User: A phenylalanine on one of the target's helices meets both chains of this antibody Fv, one at its ring and the other at its backbone. The target is the His-Xaa-Ser system protein HxsD, from Chitinophagaceae.

Target sequence: MDTDFEITLQYKGTELLLQAHYVSTGYSYKINVEINGRIISFEPDEERNFRALLNEEDLAARDSIDKKLVEAIALQLVELFR

Starting Fv: VH: QVQLVQSGAEVKKPGSSVKVSCKASGGTISKFQISWVRQAPGQGLEWMGWIIPIYDRTNYAQKFQGRVIITADESSNTAYMELNSLKSEDTAVYYCAKAPFDLGPPDDYDDDDDEDIWGQGTMVTVSS VL: DIVLTQTPLSLPVSLGDQASISCRSSQSHQPVRFLNNYHWYLQKPGQSPKLLIYKVSNRASGVPDRFSGSGSGTDFTLKISRVEAEDLGVYFCSQPLFFYIGTFGAGTKLELK

The predicted pose of the binder on its target:
Amino acid sequence: MDTDFEITLQYKGTELLLQAHYVSTGYSYKINVEINGRIISFEPDEERNFRALLNEEDLAARDSIDKKLVEAIALQLVELFR
Amino acid sequence: QVQLVQSGAEVKKPGSSVKVSCKASGGTISKFQISWVRQAPGQGLEWMGWIIPIYDRTNYAQKFQGRVIITADESSNTAYMELNSLKSEDTAVYYCAKAPFDLGPPDDYDDDDDEDIWGQGTMVTVSS
Amino acid sequence: DIVLTQTPLSLPVSLGDQASISCRSSQSHQPVRFLNNYHWYLQKPGQSPKLLIYKVSNRASGVPDRFSGSGSGTDFTLKISRVEAEDLGVYFCSQPLFFYIGTFGAGTKLELK
Repeated sequence: MDTDFEITLQYKGTELLLQAHYVSTGYSYKINVEINGRIISFEPDEERNFRALLNEEDLAARDSIDKKLVEAIALQLVELFR
Repeated sequence: QVQLVQSGAEVKKPGSSVKVSCKASGGTISKFQISWVRQAPGQGLEWMGWIIPIYDRTNYAQKFQGRVIITADESSNTAYMELNSLKSEDTAVYYCAKAPFDLGPPDDYDDDDDEDIWGQGTMVTVSS
Repeated sequence: DIVLTQTPLSLPVSLGDQASISCRSSQSHQPVRFLNNYHWYLQKPGQSPKLLIYKVSNRASGVPDRFSGSGSGTDFTLKISRVEAEDLGVYFCSQPLFFYIGTFGAGTKLELK
């Protein structure tokens, strides 16, 4: 089951509006969040926290994804999907 | 095609409990997000809670937290709602439903996302 | 903690009239906004609610084209172009909320004058 929604997040004094997409993967699900034109997937773990699925390209690029933003999104997802 | 069939009407005394069943056919209940919704006589619809068995997830409306237990039994393809410490205000028709665009994984049907399936309702009357 | 406010709560009509029912969501200040996840249900006496319109404007299977839905943001409307006797009953707007508890509006009773 796929559903689109919008996450609002206060980050470094700015309100961000992030497009998000829920994807059921059978025995689990993930949340795909668009960040600066890229899609970052977040999966729940056994303790119902979220981890980002960052590939090597995401981590190594000069304009790599802001890791603190990814962490803030994961924490917001924990609260929203509690 | 999916159907939800509920257990029959019950008359209960205050302080007792009721457990309503909701049996699915034409689908696998462990993959559904099954919601429980009640309607007191002459009143509107009130969401009580839901279960997605395959994700081991339940959630309860604040009003019912601590009094409602929603479960599912995969072997009988049946969901249950138990409401404890009944009061006269709990007199209502109780529905189970699979709402459109539920959060469970897709089953084998192409257009299940836009399908709305409600049980027939179970009248629970609480009187002294 | 989202509230759906329906107006009017009672809508007396004559057969053949156009009817319009409004639903307003308190969602505008929530940390998550569920775009287009608003539905309309009709409940006739003695029956379970039945889906009429899903995701704002899509008619459910078997729903006549005299029913239409519209809206955006927090304001949503159901219209019936020409009311027929089979359309009488109570209309509810609904917003399911993912892993939260969804909500229903209080209902609008469509009834003959």

How do the two fit together?

Reply: That residue is Phe81. Antibody residues here carry VH or VL and are numbered sequentially along each chain, while unlabelled residues are the target's. CDR-L1 runs along the strand holding Phe5, Glu6 and Thr8, and CDR-L3 lies against Tyr22, Tyr29, Leu80 and Phe81. CDR-H3 also reaches Tyr22, and CDR-H2 covers the loop around Tyr27. All structures and outcomes come from computational prediction, and none is measured. Each step is compared with the template, the best design so far.

User: The first step is VL Arg33→Val. The arginine pairs backbones with Glu6 and forms a salt bridge to it. What happens?

Reply: The variant ranks worse, and no reliable pose emerges. Valine could keep the backbone pairing but has no charge, so losing the salt bridge is the likely cost.

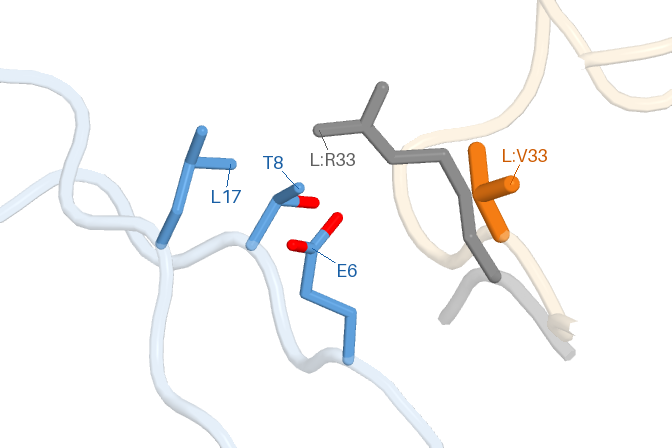
VL Arg33→Val near Glu6 and Thr8, overlaid on the template's pose, with the old side chain gray, the new one orange and target residues blue. Only one of the repeated predictions is pictured each time, with dashes for its possible hydrogen bonds; the text goes by what most predictions agree on, which may be fewer bonds.

User: What about VL Phe98→Leu/Phe99→His? VL Phe98 rests on Thr3, and VL Phe99 on Tyr22, Tyr29 and Phe81.

Reply: This is expected to be a weaker binder, with an uncertain placement. A polar histidine may suit that aromatic cluster poorly, but the pair cannot show which substitution is responsible.

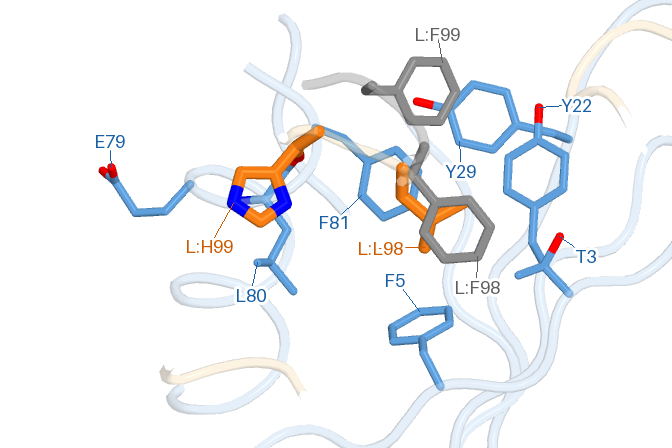
VL Phe98→Leu/Phe99→His with Thr3, Tyr22, Tyr29 and Phe81.

User: Next is VL Pro31→Leu/Tyr100→Glu. The proline's backbone hydrogen-bonds to Thr8, and the tyrosine leans on Leu80.

Reply: It ranks worse and has no dependable pose. Losing proline may loosen CDR-L1, and glutamate would put a charge beside a nonpolar leucine. Either could be the cause.

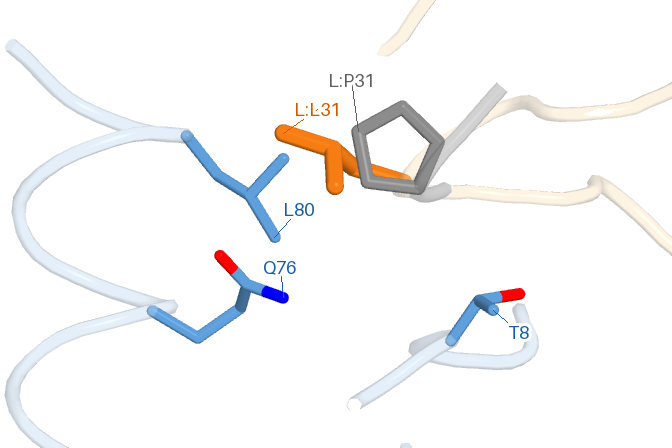
VL Pro31→Leu with Thr8, Gln76 and Leu80.

User: And VH Leu103→Asp/Phe99→Tyr, the latter in VL? The leucine touches Tyr22 and bonds to it through its backbone, while VL Phe99 sits in the aromatic cluster.

Reply: A weaker binder is expected, and the prediction settles on no clear arrangement. Both substitutions bring polar groups toward aromatic rings, where shedding water may go unrewarded.

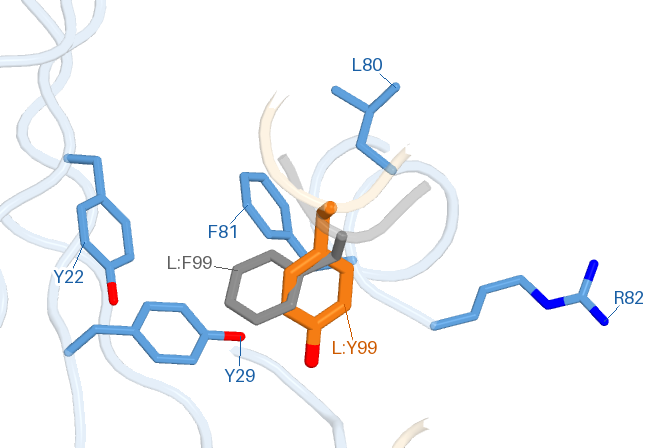
VL Phe99→Tyr with Tyr22, Tyr29 and Phe81.

User: How does VH Asp102→Pro/Leu103→Phe fare? The aspartate only grazes Met1, and the leucine is the one on Tyr22.

Reply: It ranks far better and becomes the template. The pose shifts, with VH Phe103 lying against Asp4, Phe5 and Tyr22, while VH Pro102 makes no lasting contact. VL Leu35 now pairs backbones with Asp4 and touches Thr3, and VH Lys31 reaches Tyr27. VH Tyr55 gives up Ser24 and Tyr27, and VH Pro105 leaves Gly26. Plausibly the ring covers more surface while proline steadies the loop, though their shares cannot be separated here.

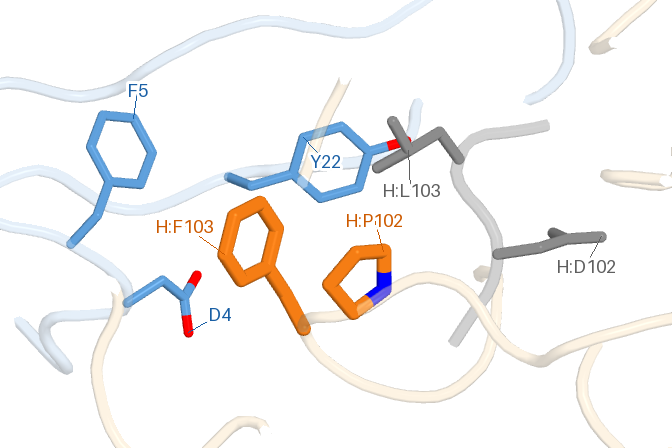
VH Asp102→Pro/Leu103→Phe with Asp4, Phe5 and Tyr22, the old binder overlaid on the new pose.

User: VL Val32 nestles against Phe5 and Leu80. What does VL Val32→Ile do?

Reply: The result is expected to be a stronger binder, and it is carried forward. Isoleucine keeps those contacts and adds Phe81. Nearby, the VL His29 backbone bonds to Thr8, and VL Gln30 touches Thr8 and hydrogen-bonds to Glu15. The extra carbon probably fills a gap between strand and helix.

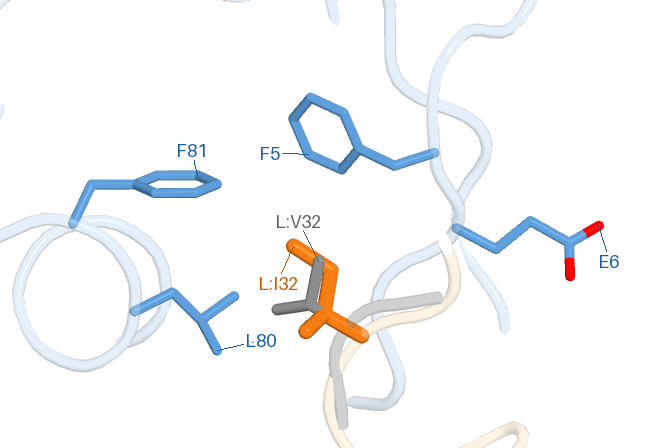
VL Val32→Ile with Phe5, Leu80 and Phe81.

User: Now VH Ile54→Tyr/Tyr55→Phe. The isoleucine sits on Tyr27. The tyrosine lies against Ser28 and Tyr29, hydrogen-bonding to Tyr22 and the Ser28 backbone.

Reply: That ranks far worse, with no trustworthy pose. Phenylalanine lacks a hydroxyl for hydrogen bonding, and tyrosine may be too large at VH 54. This pair alone cannot distinguish the two explanations.

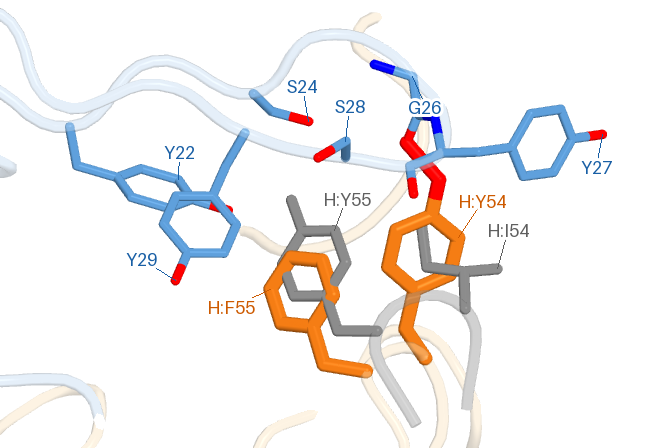
VH Ile54→Tyr/Tyr55→Phe with Tyr22, Tyr27, Ser28 and Tyr29.

User: VH Phe101 only brushes Tyr22. What comes of VH Phe101→Ile?

Reply: It is expected to be a much weaker binder, and its placement is unresolved. So light a contact does not explain this. The ring may support the shape of CDR-H3.

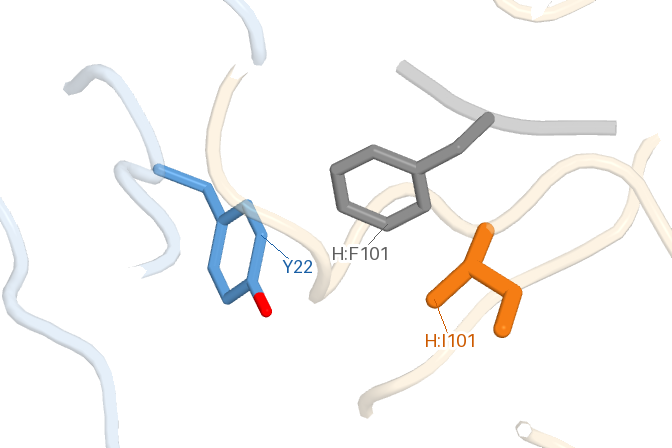
VH Phe101→Ile near Tyr22, overlaid on the template's pose.

User: And VH Ala99→Gly, where the alanine has no consistent contact with the target?

Reply: It ranks about the same, so the template keeps alanine. Glycine also stays clear of the target, and the methyl group seems to matter little.

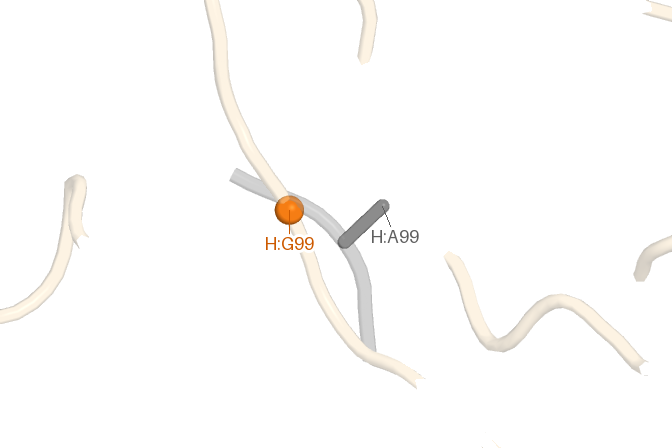
VH Ala99→Gly, with no target residue close enough to draw.

User: Take VH Phe103→Leu/Ile32→Val, the latter in VL. The phenylalanine covers Asp4, Phe5 and Tyr22, and the isoleucine meets Phe5, Leu80 and Phe81.

Reply: This double reversion ranks far worse. Leucine only skims Tyr22, and valine loses Phe81. The pose moves, bringing VH Pro100 and VH Phe101 onto Met1 and pulling VH Lys31 off Tyr27. VH Pro102 is still present, so it apparently cannot sustain the improved fit without the larger side chains.

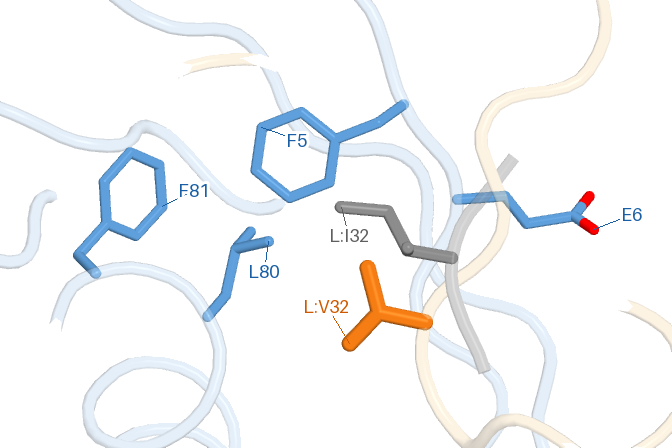
VL Ile32→Val with Phe5, Leu80 and Phe81.

User: What of VL Arg33→Gln/Leu35→Arg? The arginine has its salt bridge to Glu6. The leucine touches Thr3, Asp4 and Glu6 and pairs backbones with Asp4.

Reply: A much weaker binder is expected, without a credible pose. Moving the positive charge along the loop does not appear to replace the salt bridge, though losing the leucine's packing could also contribute.

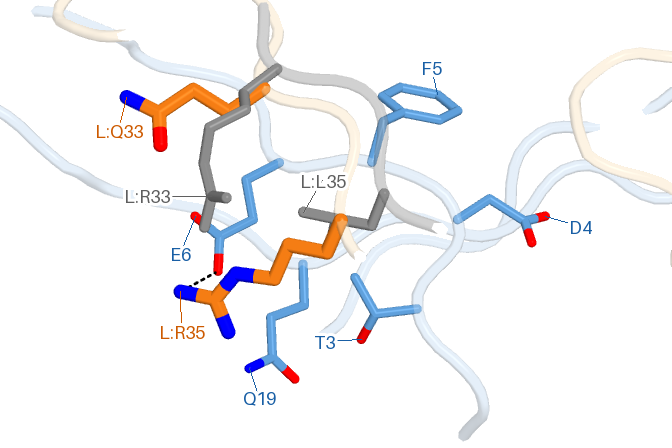
VL Arg33→Gln/Leu35→Arg with Thr3, Asp4 and Glu6.

User: What does VH Ile54→Tyr do alone, in place of the isoleucine on Tyr27?

Reply: It ranks far worse and cannot be placed reliably. The large ring may fit badly against the Tyr27 loop. This substitution suffices to account for the earlier paired result, leaving the value of the VH Tyr55 hydroxyl unknown.

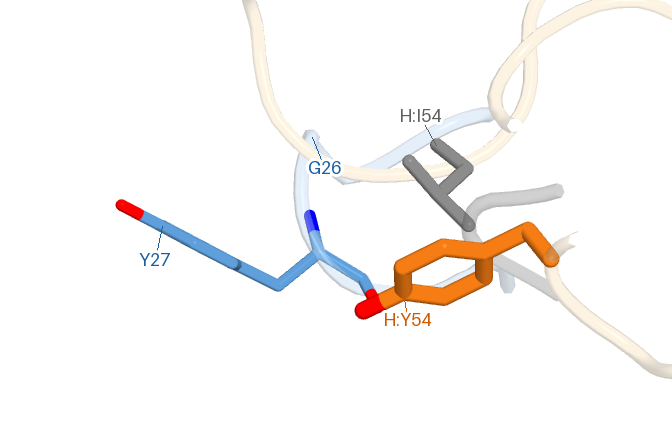
VH Ile54→Tyr with Gly26 and Tyr27.

User: And VL Phe98→Leu alone? In this template the phenylalanine lies against Tyr22, Tyr29 and Phe81.

Reply: It ranks better and becomes the template. Leucine keeps Tyr22 and Phe81 and trades Tyr29 for Phe5. A smaller, branched side chain may fit more comfortably among these rings. This casts suspicion on VL His99 in the earlier pair, although VL 98 had different neighbours then.

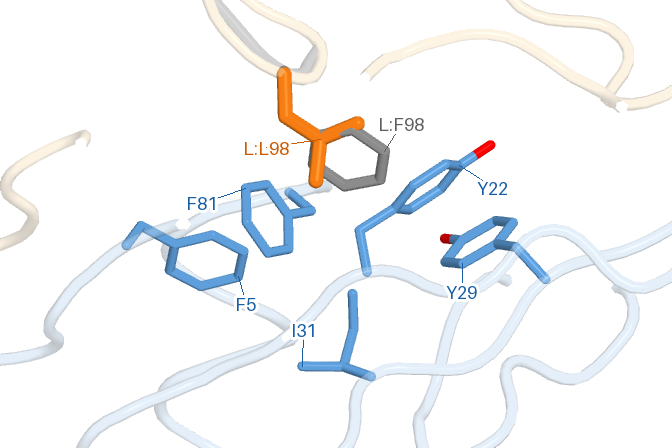
VL Phe98→Leu with Phe5, Tyr22, Tyr29 and Phe81.

User: Consider VH Gly104→Leu/Pro31→Val, the latter in VL. The glycine has no stable contact, and the proline pairs backbones with Thr8 and touches Leu80.

Reply: The variant is expected to be a much weaker binder. Leucine reaches Tyr22, and valine still bonds to Thr8 while touching Gln76 instead of Leu80. However, VH Phe103 leaves Asp4, and VL His29 and VL Gln30 lose contacts with Thr8. Glycine and proline both shape backbones, so either replacement may distort its loop.

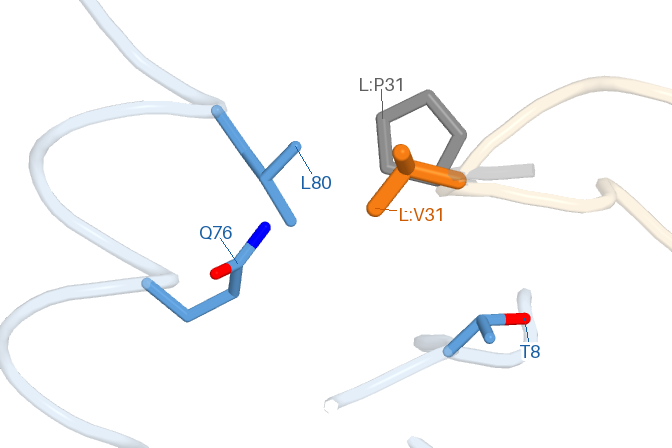
VL Pro31→Val with Thr8, Gln76 and Leu80.

User: VH Asp56 hydrogen-bonds to Arg48 through its backbone. How does VH Asp56→Gln compare?

Reply: Its rank is essentially unchanged, and the template stays. Glutamine makes the same backbone bond, which probably explains why the charge matters little.

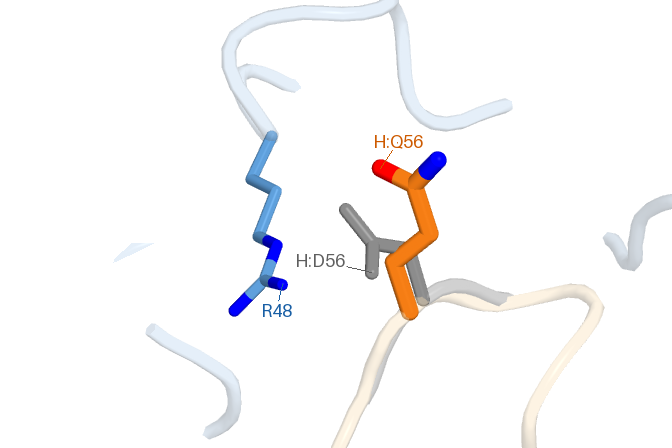
VH Asp56→Gln with Arg48.

User: What about VH Pro102→Asn? The proline has no persistent contact with the target.

Reply: It ranks far worse. Asparagine makes no lasting contact either, but the pose shifts. VH Phe103 moves from Asp4 to Tyr22, and VL His29 and VL Gln30 slip from Thr8, despite a new bond from VL Asn37 to the Asp2 backbone. Proline likely acts indirectly, by restraining CDR-H3.

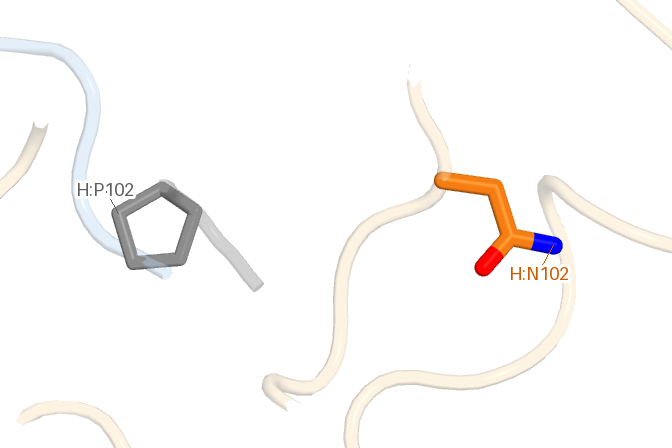
VH Pro102→Asn, the old binder overlaid on the new pose, with no target residue close enough to draw.

User: And VL Arg33→Tyr, at the residue that pairs backbones and charges with Glu6?

Reply: It is expected to be a much weaker binder, with no convincing pose. Valine, glutamine and tyrosine differ in size and polarity, but all lack the positive charge, which points to the salt bridge.

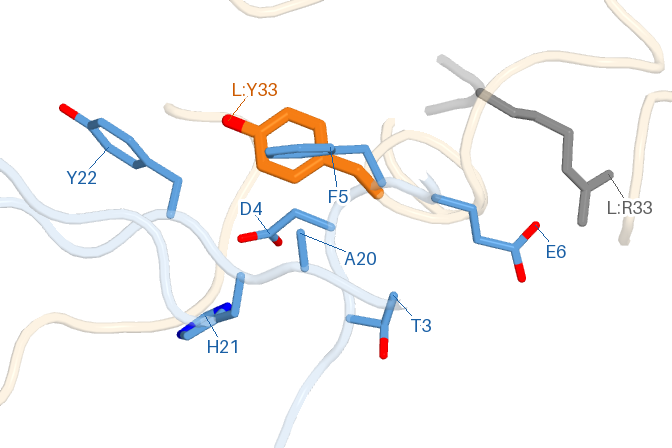
VL Arg33→Tyr near Asp4, Phe5 and Glu6, overlaid on the template's pose.

User: How about VH Pro102→His, replacing that same proline without steady contacts?

Reply: This ranks far worse. Histidine touches Met1, VH Gly104 bonds to Ser24 and VH Pro105 meets Gly26. Yet VH Phe103 again trades Asp4 for Tyr22, and the same Thr8 contacts disappear. The resemblance to asparagine suggests that the missing proline is the problem.

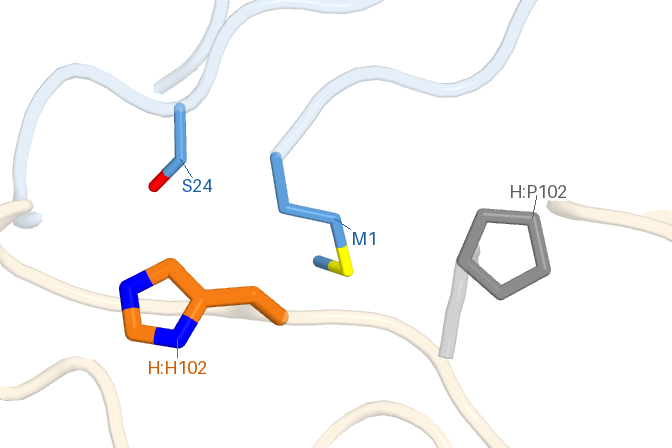
VH Pro102→His with Met1 and Ser24.

User: Which design is best overall?

Reply: The template carrying VH Asp102→Pro/Leu103→Phe and VL Val32→Ile/Phe98→Leu. It ranks far better than the start and has a confidently predicted interface, though real binding is unknown.

Its sequence: VH: QVQLVQSGAEVKKPGSSVKVSCKASGGTISKFQISWVRQAPGQGLEWMGWIIPIYDRTNYAQKFQGRVIITADESSNTAYMELNSLKSEDTAVYYCAKAPFPFGPPDDYDDDDDEDIWGQGTMVTVSS VL: DIVLTQTPLSLPVSLGDQASISCRSSQSHQPIRFLNNYHWYLQKPGQSPKLLIYKVSNRASGVPDRFSGSGSGTDFTLKISRVEAEDLGVYFCSQPLLFYIGTFGAGTKLELK

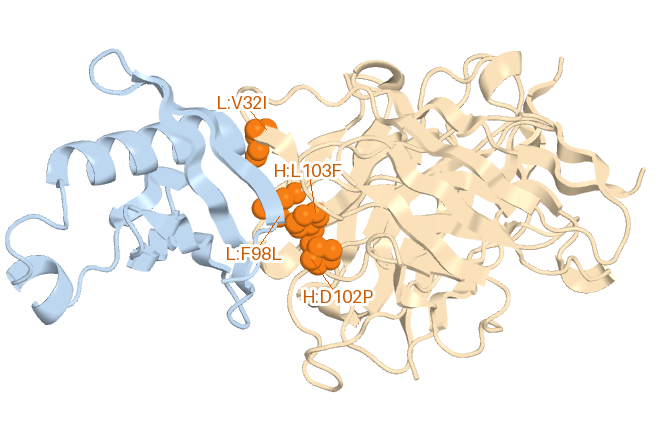
The whole final complex, with the target pale blue, the binder pale orange and the side chains that differ from the start as orange spheres.

User: So what does this target want from a binder?

Reply: The predictions favor a loop that pairs its backbone with Asp4, Glu6 and Thr8, as VL Leu35, VL Arg33 and VL Pro31 do, with arginine facing Glu6. On the nonpolar surface around Phe5, Tyr22, Tyr29, Leu80 and Phe81, they favor well-fitted hydrophobic side chains: isoleucine at VL 32 and leucine at VL 98. VL Phe99 and VL Tyr100 also cover this surface, though they are only altered in pairs.

In CDR-H3, they favor phenylalanine at VH 101 and proline at VH 102, probably for loop shape, alongside VH Phe103 against Asp4. In CDR-H2, they favor isoleucine over tyrosine beside Tyr27, with VH Tyr55 supplying hydrogen bonds nearby. VH 56 and VH 99 tolerate the substitutions tried.

The predictions argue against removing the charge at VL 33, replacing VH Pro102 or putting a bulky ring at VH 54. Less certainly, they disfavor polar groups on the aromatic cluster and changes to VL Pro31 or VH Gly104.